The target was an isochorismatase-like domain-containing protein.

Target sequence: MTQSLNIDRDRTAVVIMDFQQRIIANNASEPENVVKQASAVLQGARTAGIPVIYVMHRGGPFAEYAPDVELHEGVPPAEGEMVITKTRPGPFSTTNLDVTLRELGRDTIVIMGVSTSGCVLSCTRWAVDVNYKFIVVADACSDGDPEVHRVLTEKVYPRQGTVINTQEFLSAI

The starting binder was a 68-residue helical miniprotein: MTELEELNELVAELRAVKRERGSISADAQDFLEYVAGPGDAPVIEPSSAEALRHFIAQARELLREARR

In silico complex, binder last:
């Protein structure tokens, strides 16, 4: 598919967003597959020494504890990995994600999340505005509407960043 | 009426306010996105009675705010 995409391990972080039980149940068209693909991306990133940052939604109805807001069991954080909480759909506006990435020296973010039209969309737009390169792993993102997912990953995101699948990610690291 | 039926009614009312006005608050939109899900599908039953009552209380407050 791609010609020799090379991901610079020293400049890249993986950002996984909203892989939480209720969010996946509500907003993923293929919930089992999106978790499987995200798990594979995480394993590859860890092996390559690429830092992984989790972003969880804990705003509004999710601010208080409930099992519904827990991360999906298929994508548990590894020891030492940061878990940042946000209170709006986007991962930047209510968190220290930008500062964290810059302190780690990361100018490239590999993005996966649920939903494609929610946190992923917000992440890509913000990332471009503040000069990050982004790589969306399309099969590790999902939306409740498959047509919305297709349009965003095929027609919108490629205009400002890179869109690949899990296998391409694993081949590029 | 069961608590789940109550939550579904509250969600339906909030969805109706959004359709009628063309917009709703950011908090109400987050509730619809993360608790209720897209479209008109019934709410997936929360994992516990505590969560269900919490969501009901939030939906009631959001409706009061939306109808002001």
């Amino acid at each position: 598919m791609t010609q020799s995409l090379n991901i610079d391990r020293d400049r890249t972080a993986v950002v996984i967003m909203d892989f939480q039980q209720r969010i996946i149940a509500n907003n993923a068209s293929e919930p089992e597959n999106v978790v499987k693909q995200a798990s594979a991306v995480l394993q590859g990133a860890r092996t390559a020494g690429i830092p992984v940052i989790y972003v969880m939604h804990r705003g509004g109805p999710f601010a208080e504890y409930a099992p519904d807001v827990e991360l999906h069991e298929g994508v548990p954080p590894a020891e030492g990995e940061m878990v940042i909480t946000k209170t709006r759909p986007g991962p930047f506006s209510t968190t220290n994600l930008d500062v964290t990435l810059r302190e780690l020296g990361r100018d490239t973010i590999v993005i996966m999340g649920v939903s494609t039209s929610g946190c992923v969309l917000s992440c890509t737009r913000w990332a471009v505005d503040v000069n990050y390169k982004f790589i969306v792993v399309a099969d590790a993102c999902s939306d409740g509407d498959p047509e919305v997912h297709r349009v965003l990953t095929e027609k919108v995101y490629p205009r400002q960043g890179t869109v690949i699948n899990t296998q391409e990610f694993l081949s590029a690291i | 009426m069961t608590e789940l039926e109550e939550l579904n009614e509250l969600v339906a009312e909030l969805r109706a306010v959004k359709r009628e006005r063309g917009s709703i608050s950011a908090d109400a939109q987050d509730f619809l996105e993360y608790v209720a899900g897209p479209g008109d599908a019934p709410v997936i039953e929360p994992s516990s009675a505590e969560a269900l009552r919490h969501f009901i209380a939030q939906a009631r407050e959001l409706l009061r705010e939306a109808r002001r």

The target's site combined a helical stretch, including Arg22, Ile23 and Asn26, with His57 on a strand and loops bearing Pro61, Phe62, Asp68 and Arg88. Nothing was assayed; all structures and effects on binding were predicted by a model. Each step changed the best binder so far, called the incumbent.

## Step 1: D30P+E33F

The D30P+E33F variant was predicted to engage the target less strongly than the starting design. Phe33 lay against the target's Asn27 without the former backbone hydrogen bond, and binder positions 27 and 30 lost their salt bridges to the target's Arg88. Proline, which lacks a backbone amide hydrogen, may also have disturbed the binder's second helix.

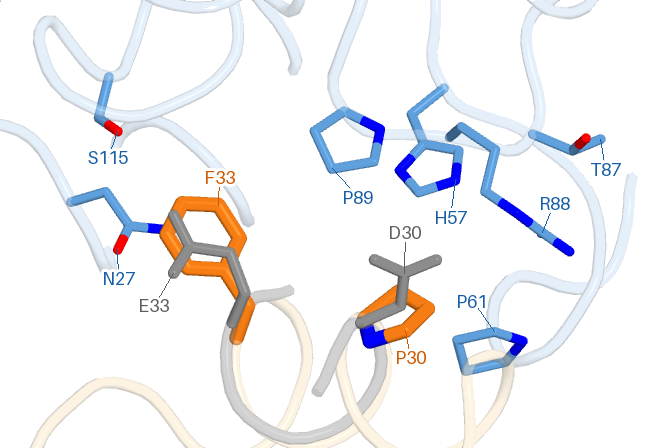
D30P+E33F near the target's Asn27, His57 and Arg88, with old side chains gray, new ones orange and target residues blue. Here and below, any dashes link polar atoms that lie close in one sampled model; the description keeps to bonds found in a majority of the models.

## Step 2: E33Q+A51P

E33Q+A51P was predicted to be detrimental to binding. Gln33 kept the backbone hydrogen bond to the target's Asn27. Pro51 gained contact with the target's Pro67, but the binder's Phe55 left the target's Pro61, perhaps because proline distorted the third helix.

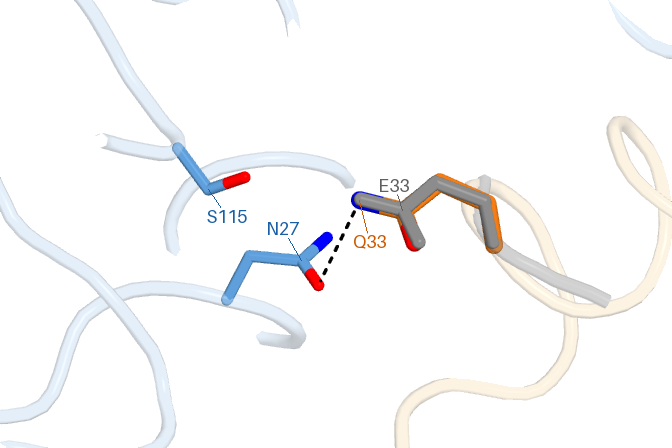
E33Q beside the target's Asn27 and Ser115.

## Step 3: D27L+P46T

With D27L+P46T, modelled binding was much weaker than the incumbent's. Thr46, in a binder loop, gained a hydrogen bond to the target's Asp68, but Leu27 could not replace aspartate's salt bridge to the target's Arg88. Losing that charge, or proline's rigidity, may have outweighed the gain.

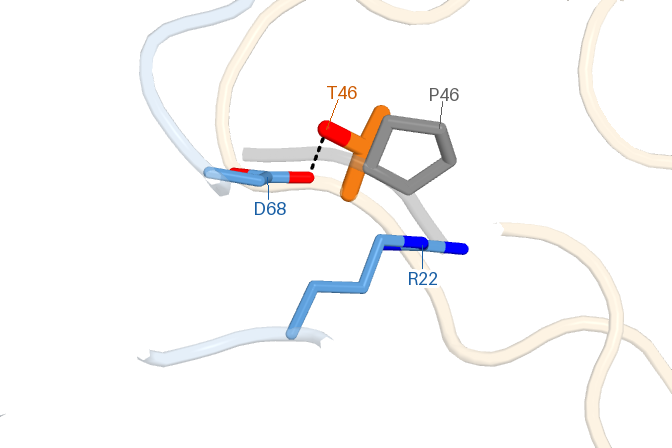
P46T beside the target's Arg22 and Asp68.

## Step 4: V35Y+I44P

For V35Y+I44P, the computed verdict was strongly detrimental. Both positions kept their backbone hydrogen bonds and now leaned on the target's Arg22. However, position 35 lost contact with the target's Pro61, and position 44 with its Ala25 and Asn26. Neither change could be blamed alone.

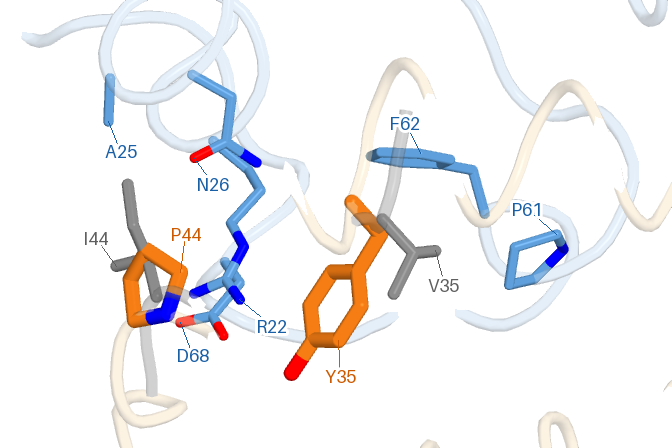
V35Y+I44P among the target's Arg22, Ala25, Asn26 and Phe62.

## Step 5: Y34A+P46R

The thing to know about Y34A+P46R was that it greatly weakened the predicted interaction. The variant could not be placed reliably on the target. The binder's Pro46 had been peripheral, whereas Tyr34 had nestled against the target's Ile23, His57 and Phe62, so removing its ring plausibly left a gap.

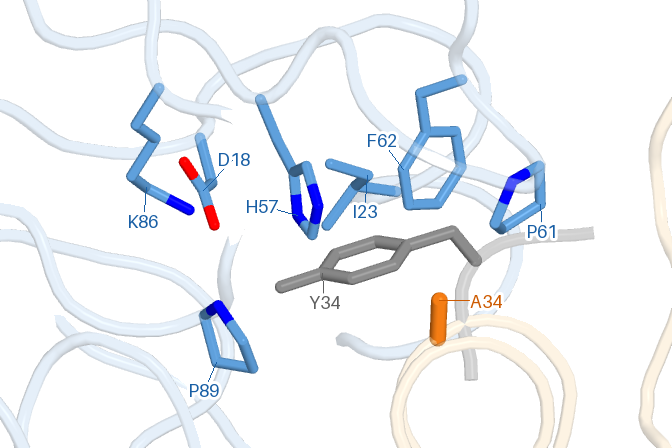
Y34A among the target's Ile23, His57 and Phe62.

## Step 6: E33S+S47N

The E33S+S47N variant was expected to engage the target less strongly than the incumbent. Ser33 preserved the backbone hydrogen bond to the target's Asn27. Asn47, however, merely rested against the target's Asp68, where serine had made hydrogen bonds, suggesting that a small hydroxyl suited this carboxylate better.

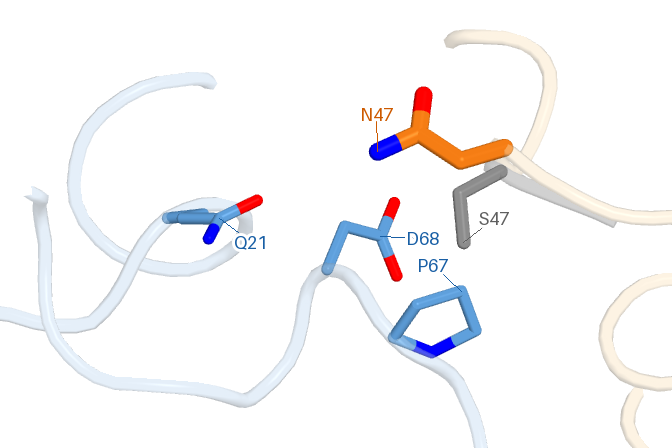
S47N near the target's Gln21, Pro67 and Asp68.

## Step 7: F55Y+Q58A

F55Y+Q58A was predicted to be beneficial for binding, and this variant replaced the starting design as incumbent. In the binder's third helix, Phe55 had touched the target's Arg22 and Pro61; tyrosine added a hydroxyl and hydrogen-bonded to the target's Asp68. Ala58 kept glutamine's contact with the target's Pro61. The new bond was a plausible contributor, though the changes were not separated.

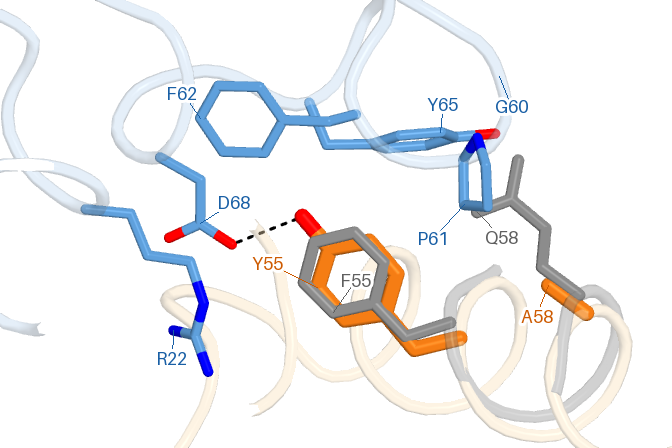
F55Y+Q58A near the target's Arg22, Pro61 and Asp68.

## Step 8: Y34F+V35Y

With Y34F+V35Y, modelled binding was stronger than the incumbent's, and both changes were carried forward. Phe34 stayed against the target's Ile23 and His57 but left its Phe62, which Tyr35 still touched. The binder's Asp27 and Asp30 gained contact with the target's Gly59–Gly60 loop, including a hydrogen bond from Asp30, suggesting a better-seated second helix. V35Y had also appeared in step 4, so its accompanying changes evidently mattered.

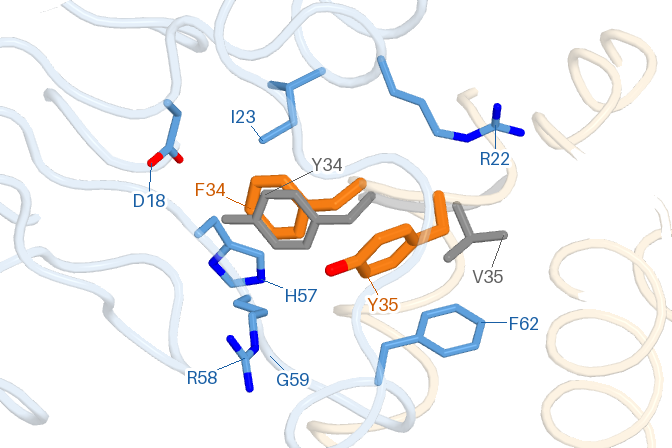
Y34F+V35Y among the target's Ile23, His57, Gly59 and Phe62.

## Step 9: Y35N+Y55A

The computed verdict on Y35N+Y55A was strongly detrimental, and no dependable binding arrangement emerged. In the incumbent, both tyrosines had touched the target's Phe62, and Tyr55 had hydrogen-bonded to the target's Arg22 and Asp68. The smaller replacements probably could not span that surface.

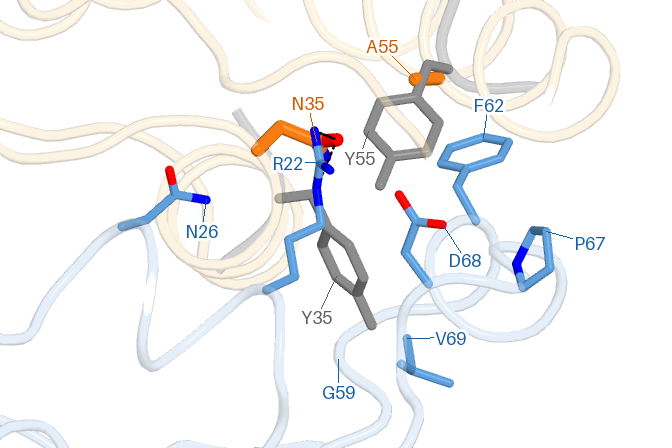
Y35N+Y55A near the target's Arg22, Phe62 and Asp68.

## Step 10: A51S+Y55Q

The main point about A51S+Y55Q was that it sharply weakened the predicted interaction. Binder position 51 remained marginal, while Gln55 only grazed the target's Arg22, losing tyrosine's hydrogen bonds and broad contact. A flexible polar side chain apparently could not substitute for a hydroxyl held on a rigid ring.

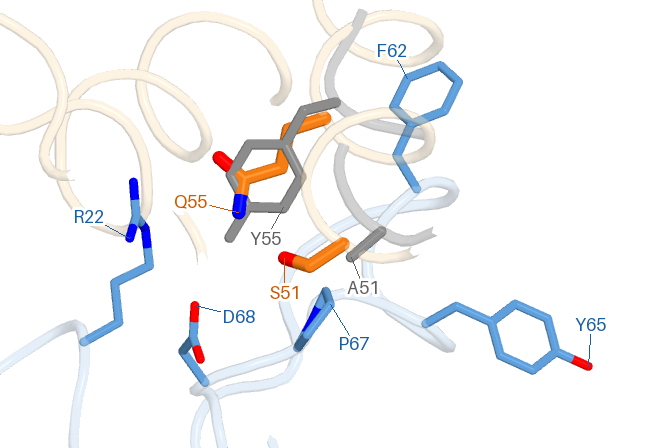
A51S+Y55Q near the target's Arg22, Phe62, Pro67 and Asp68.

## Step 11: G37Y+A51I

The G37Y+A51I variant was predicted to engage the target far less strongly than the incumbent, and its placement was uncertain. The binder's Gly37 and Ala51 had only brushed the target, so lost contacts did not explain the result. Bulkier residues may have lacked room, or the loop may have needed glycine's flexibility.

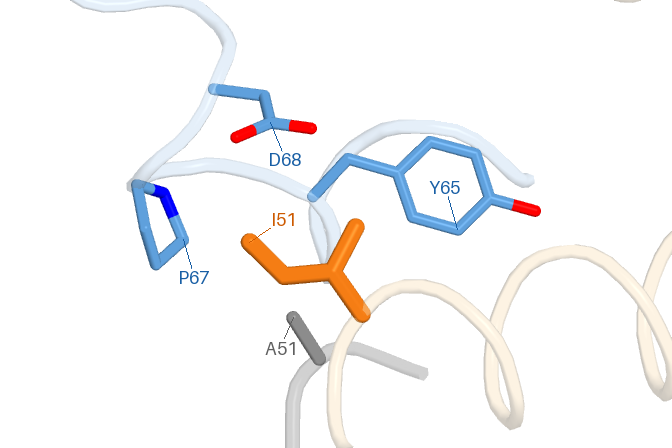
A51I beside the target's Tyr65, Pro67 and Asp68.

## Step 12: A26L+H54Y

A26L+H54Y was predicted to be roughly neutral for binding, and the incumbent stayed. Leu26 met the target's Arg88 more fully than alanine had, while Tyr54 kept histidine's contact with the target's Tyr65 and reached its Pro67. Extra contact here brought no clear advantage.

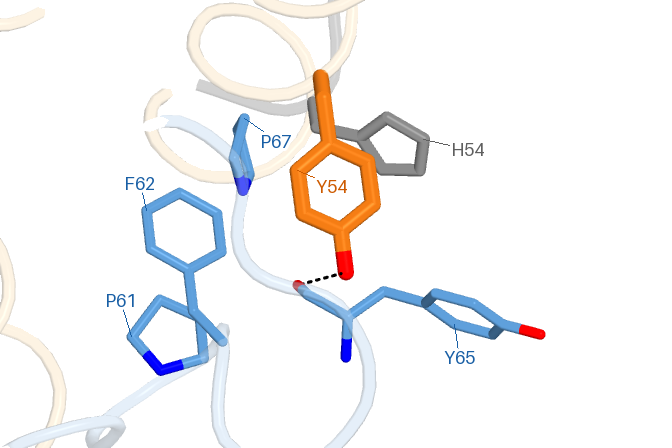
H54Y near the target's Pro61, Tyr65 and Pro67.

## Step 13: F31H+S47K

With F31H+S47K, modelled binding was much weaker than the incumbent's. Phe31 had covered the target's Pro61 and Phe62, whereas the more polar histidine found no lasting contact. Lys47 gave up serine's side-chain hydrogen bond to the target's Asp68, gaining one to its Gln21 and a salt bridge to its Glu70. These additions apparently could not offset the losses.

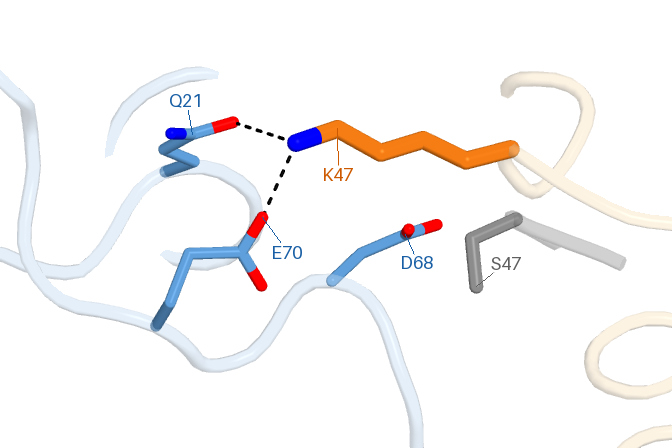
S47K near the target's Gln21, Asp68 and Glu70.

## Step 14: Y35E+I44F

For Y35E+I44F, the computed verdict was strongly detrimental, with no trustworthy complex to inspect. Glutamate put a charge where the binder's Tyr35 had met the target's nonpolar Phe62. Phenylalanine may also have been too bulky where Ile44 had fitted against the target's Ala25.

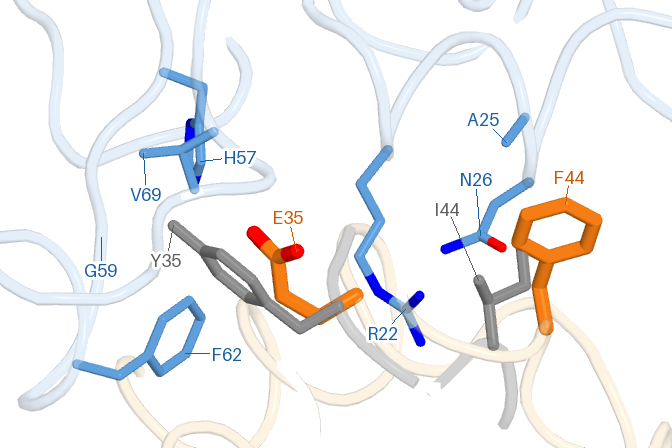
Y35E+I44F near the target's Arg22, Ala25 and Phe62.

## Step 15: Y35T+G37N

The thing to know about Y35T+G37N was that it greatly weakened the predicted interaction, leaving the new contacts unresolved. Threonine removed the ring beside the target's Phe62, although similarly sized valine had served earlier. Its polarity, or the loss of the binder's loop glycine, may therefore have mattered.

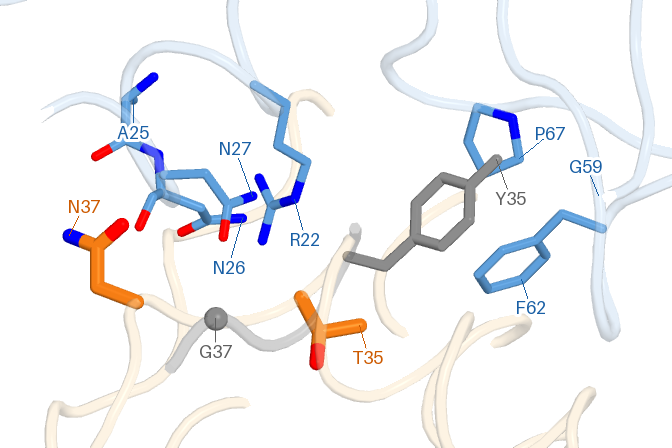
Y35T+G37N laid onto the incumbent's pose, near the target's Arg22, Asn26 and Phe62.

## Step 16: F34L+G37N

The F34L+G37N variant was expected to engage the target far less strongly than the incumbent. Leu34 retained contact with the target's His57 but lost its Ile23 and the backbone hydrogen bond to its Asn26. Asn37, like glycine, hardly reached the target. Leucine may have filled the ring's space poorly, though replacing glycine could also have contributed.

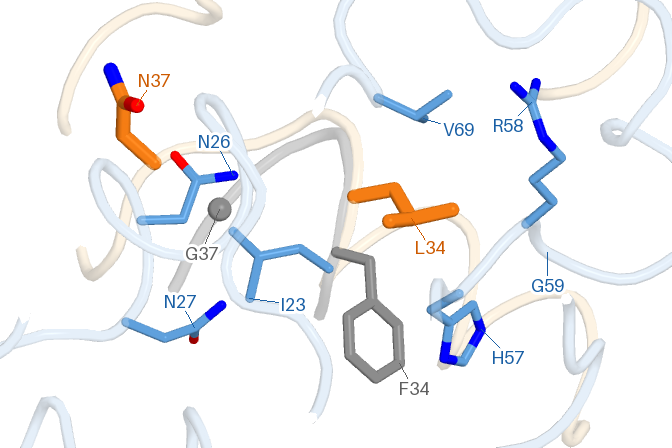
F34L+G37N near the target's Ile23, Asn26 and His57.

## Step 17: D30N+S47A

D30N+S47A was predicted to be highly detrimental to binding. Asn30 hydrogen-bonded to the backbone of the target's Thr87, abandoning aspartate's bonds to its His57 and Gly60. Ala47 touched the target's Asp68 without hydrogen bonding. Both modest substitutions thus seemed to disrupt precise polar pairings.

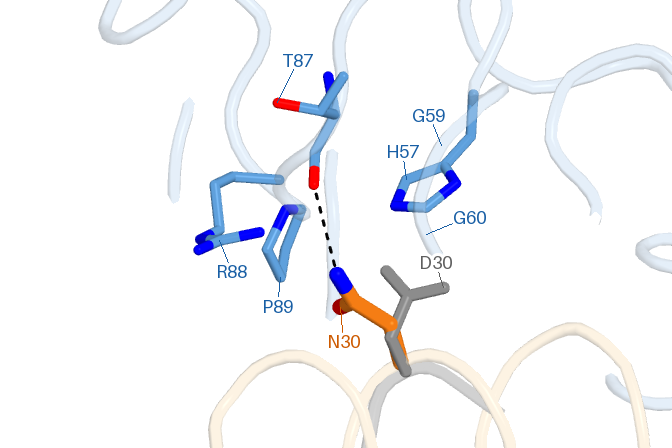
D30N near the target's His57, Gly60 and Thr87.

## What the predictions favored

The best design came from step 8 and carried Y34F+V35Y+F55Y+Q58A. Its predicted binding was far better than the starting design's, and its interface was modelled with confidence.

Final sequence: MTELEELNELVAELRAVKRERGSISADAQDFLEFYAGPGDAPVIEPSSAEALRHYIAAARELLREARR

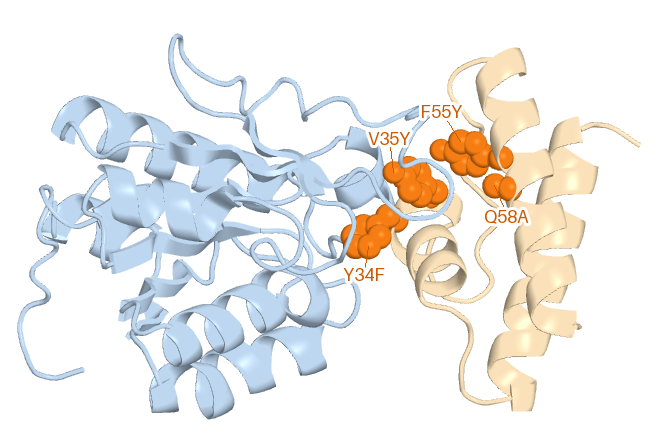
The final complex, with the target pale blue, the binder pale orange and side chains that differ from the start as orange spheres.

The predictions favored an aromatic face on the binder: Phe31, Phe34 and Tyr35, together covering the target's Ile23, His57, Pro61 and Phe62. They also favored tyrosine at binder position 55, offering both a ring and hydrogen bonds to the target's Arg22 and Asp68, with alanine sufficient at 58.

Around this core, the preferred binder kept Asp27 for the target's Arg88, Asp30 for the target's His57 and Gly60, Ile44 for the target's Ala25, and Ser47 for the target's Asp68. Its Gly37 and Ala51 stayed small. Since changes came in pairs, these individual preferences remained inferences. Overall, the predictions argued against putting proline in the contacting helices, replacing core rings with smaller or more polar groups, and trading established hydrogen bonds for new contacts elsewhere.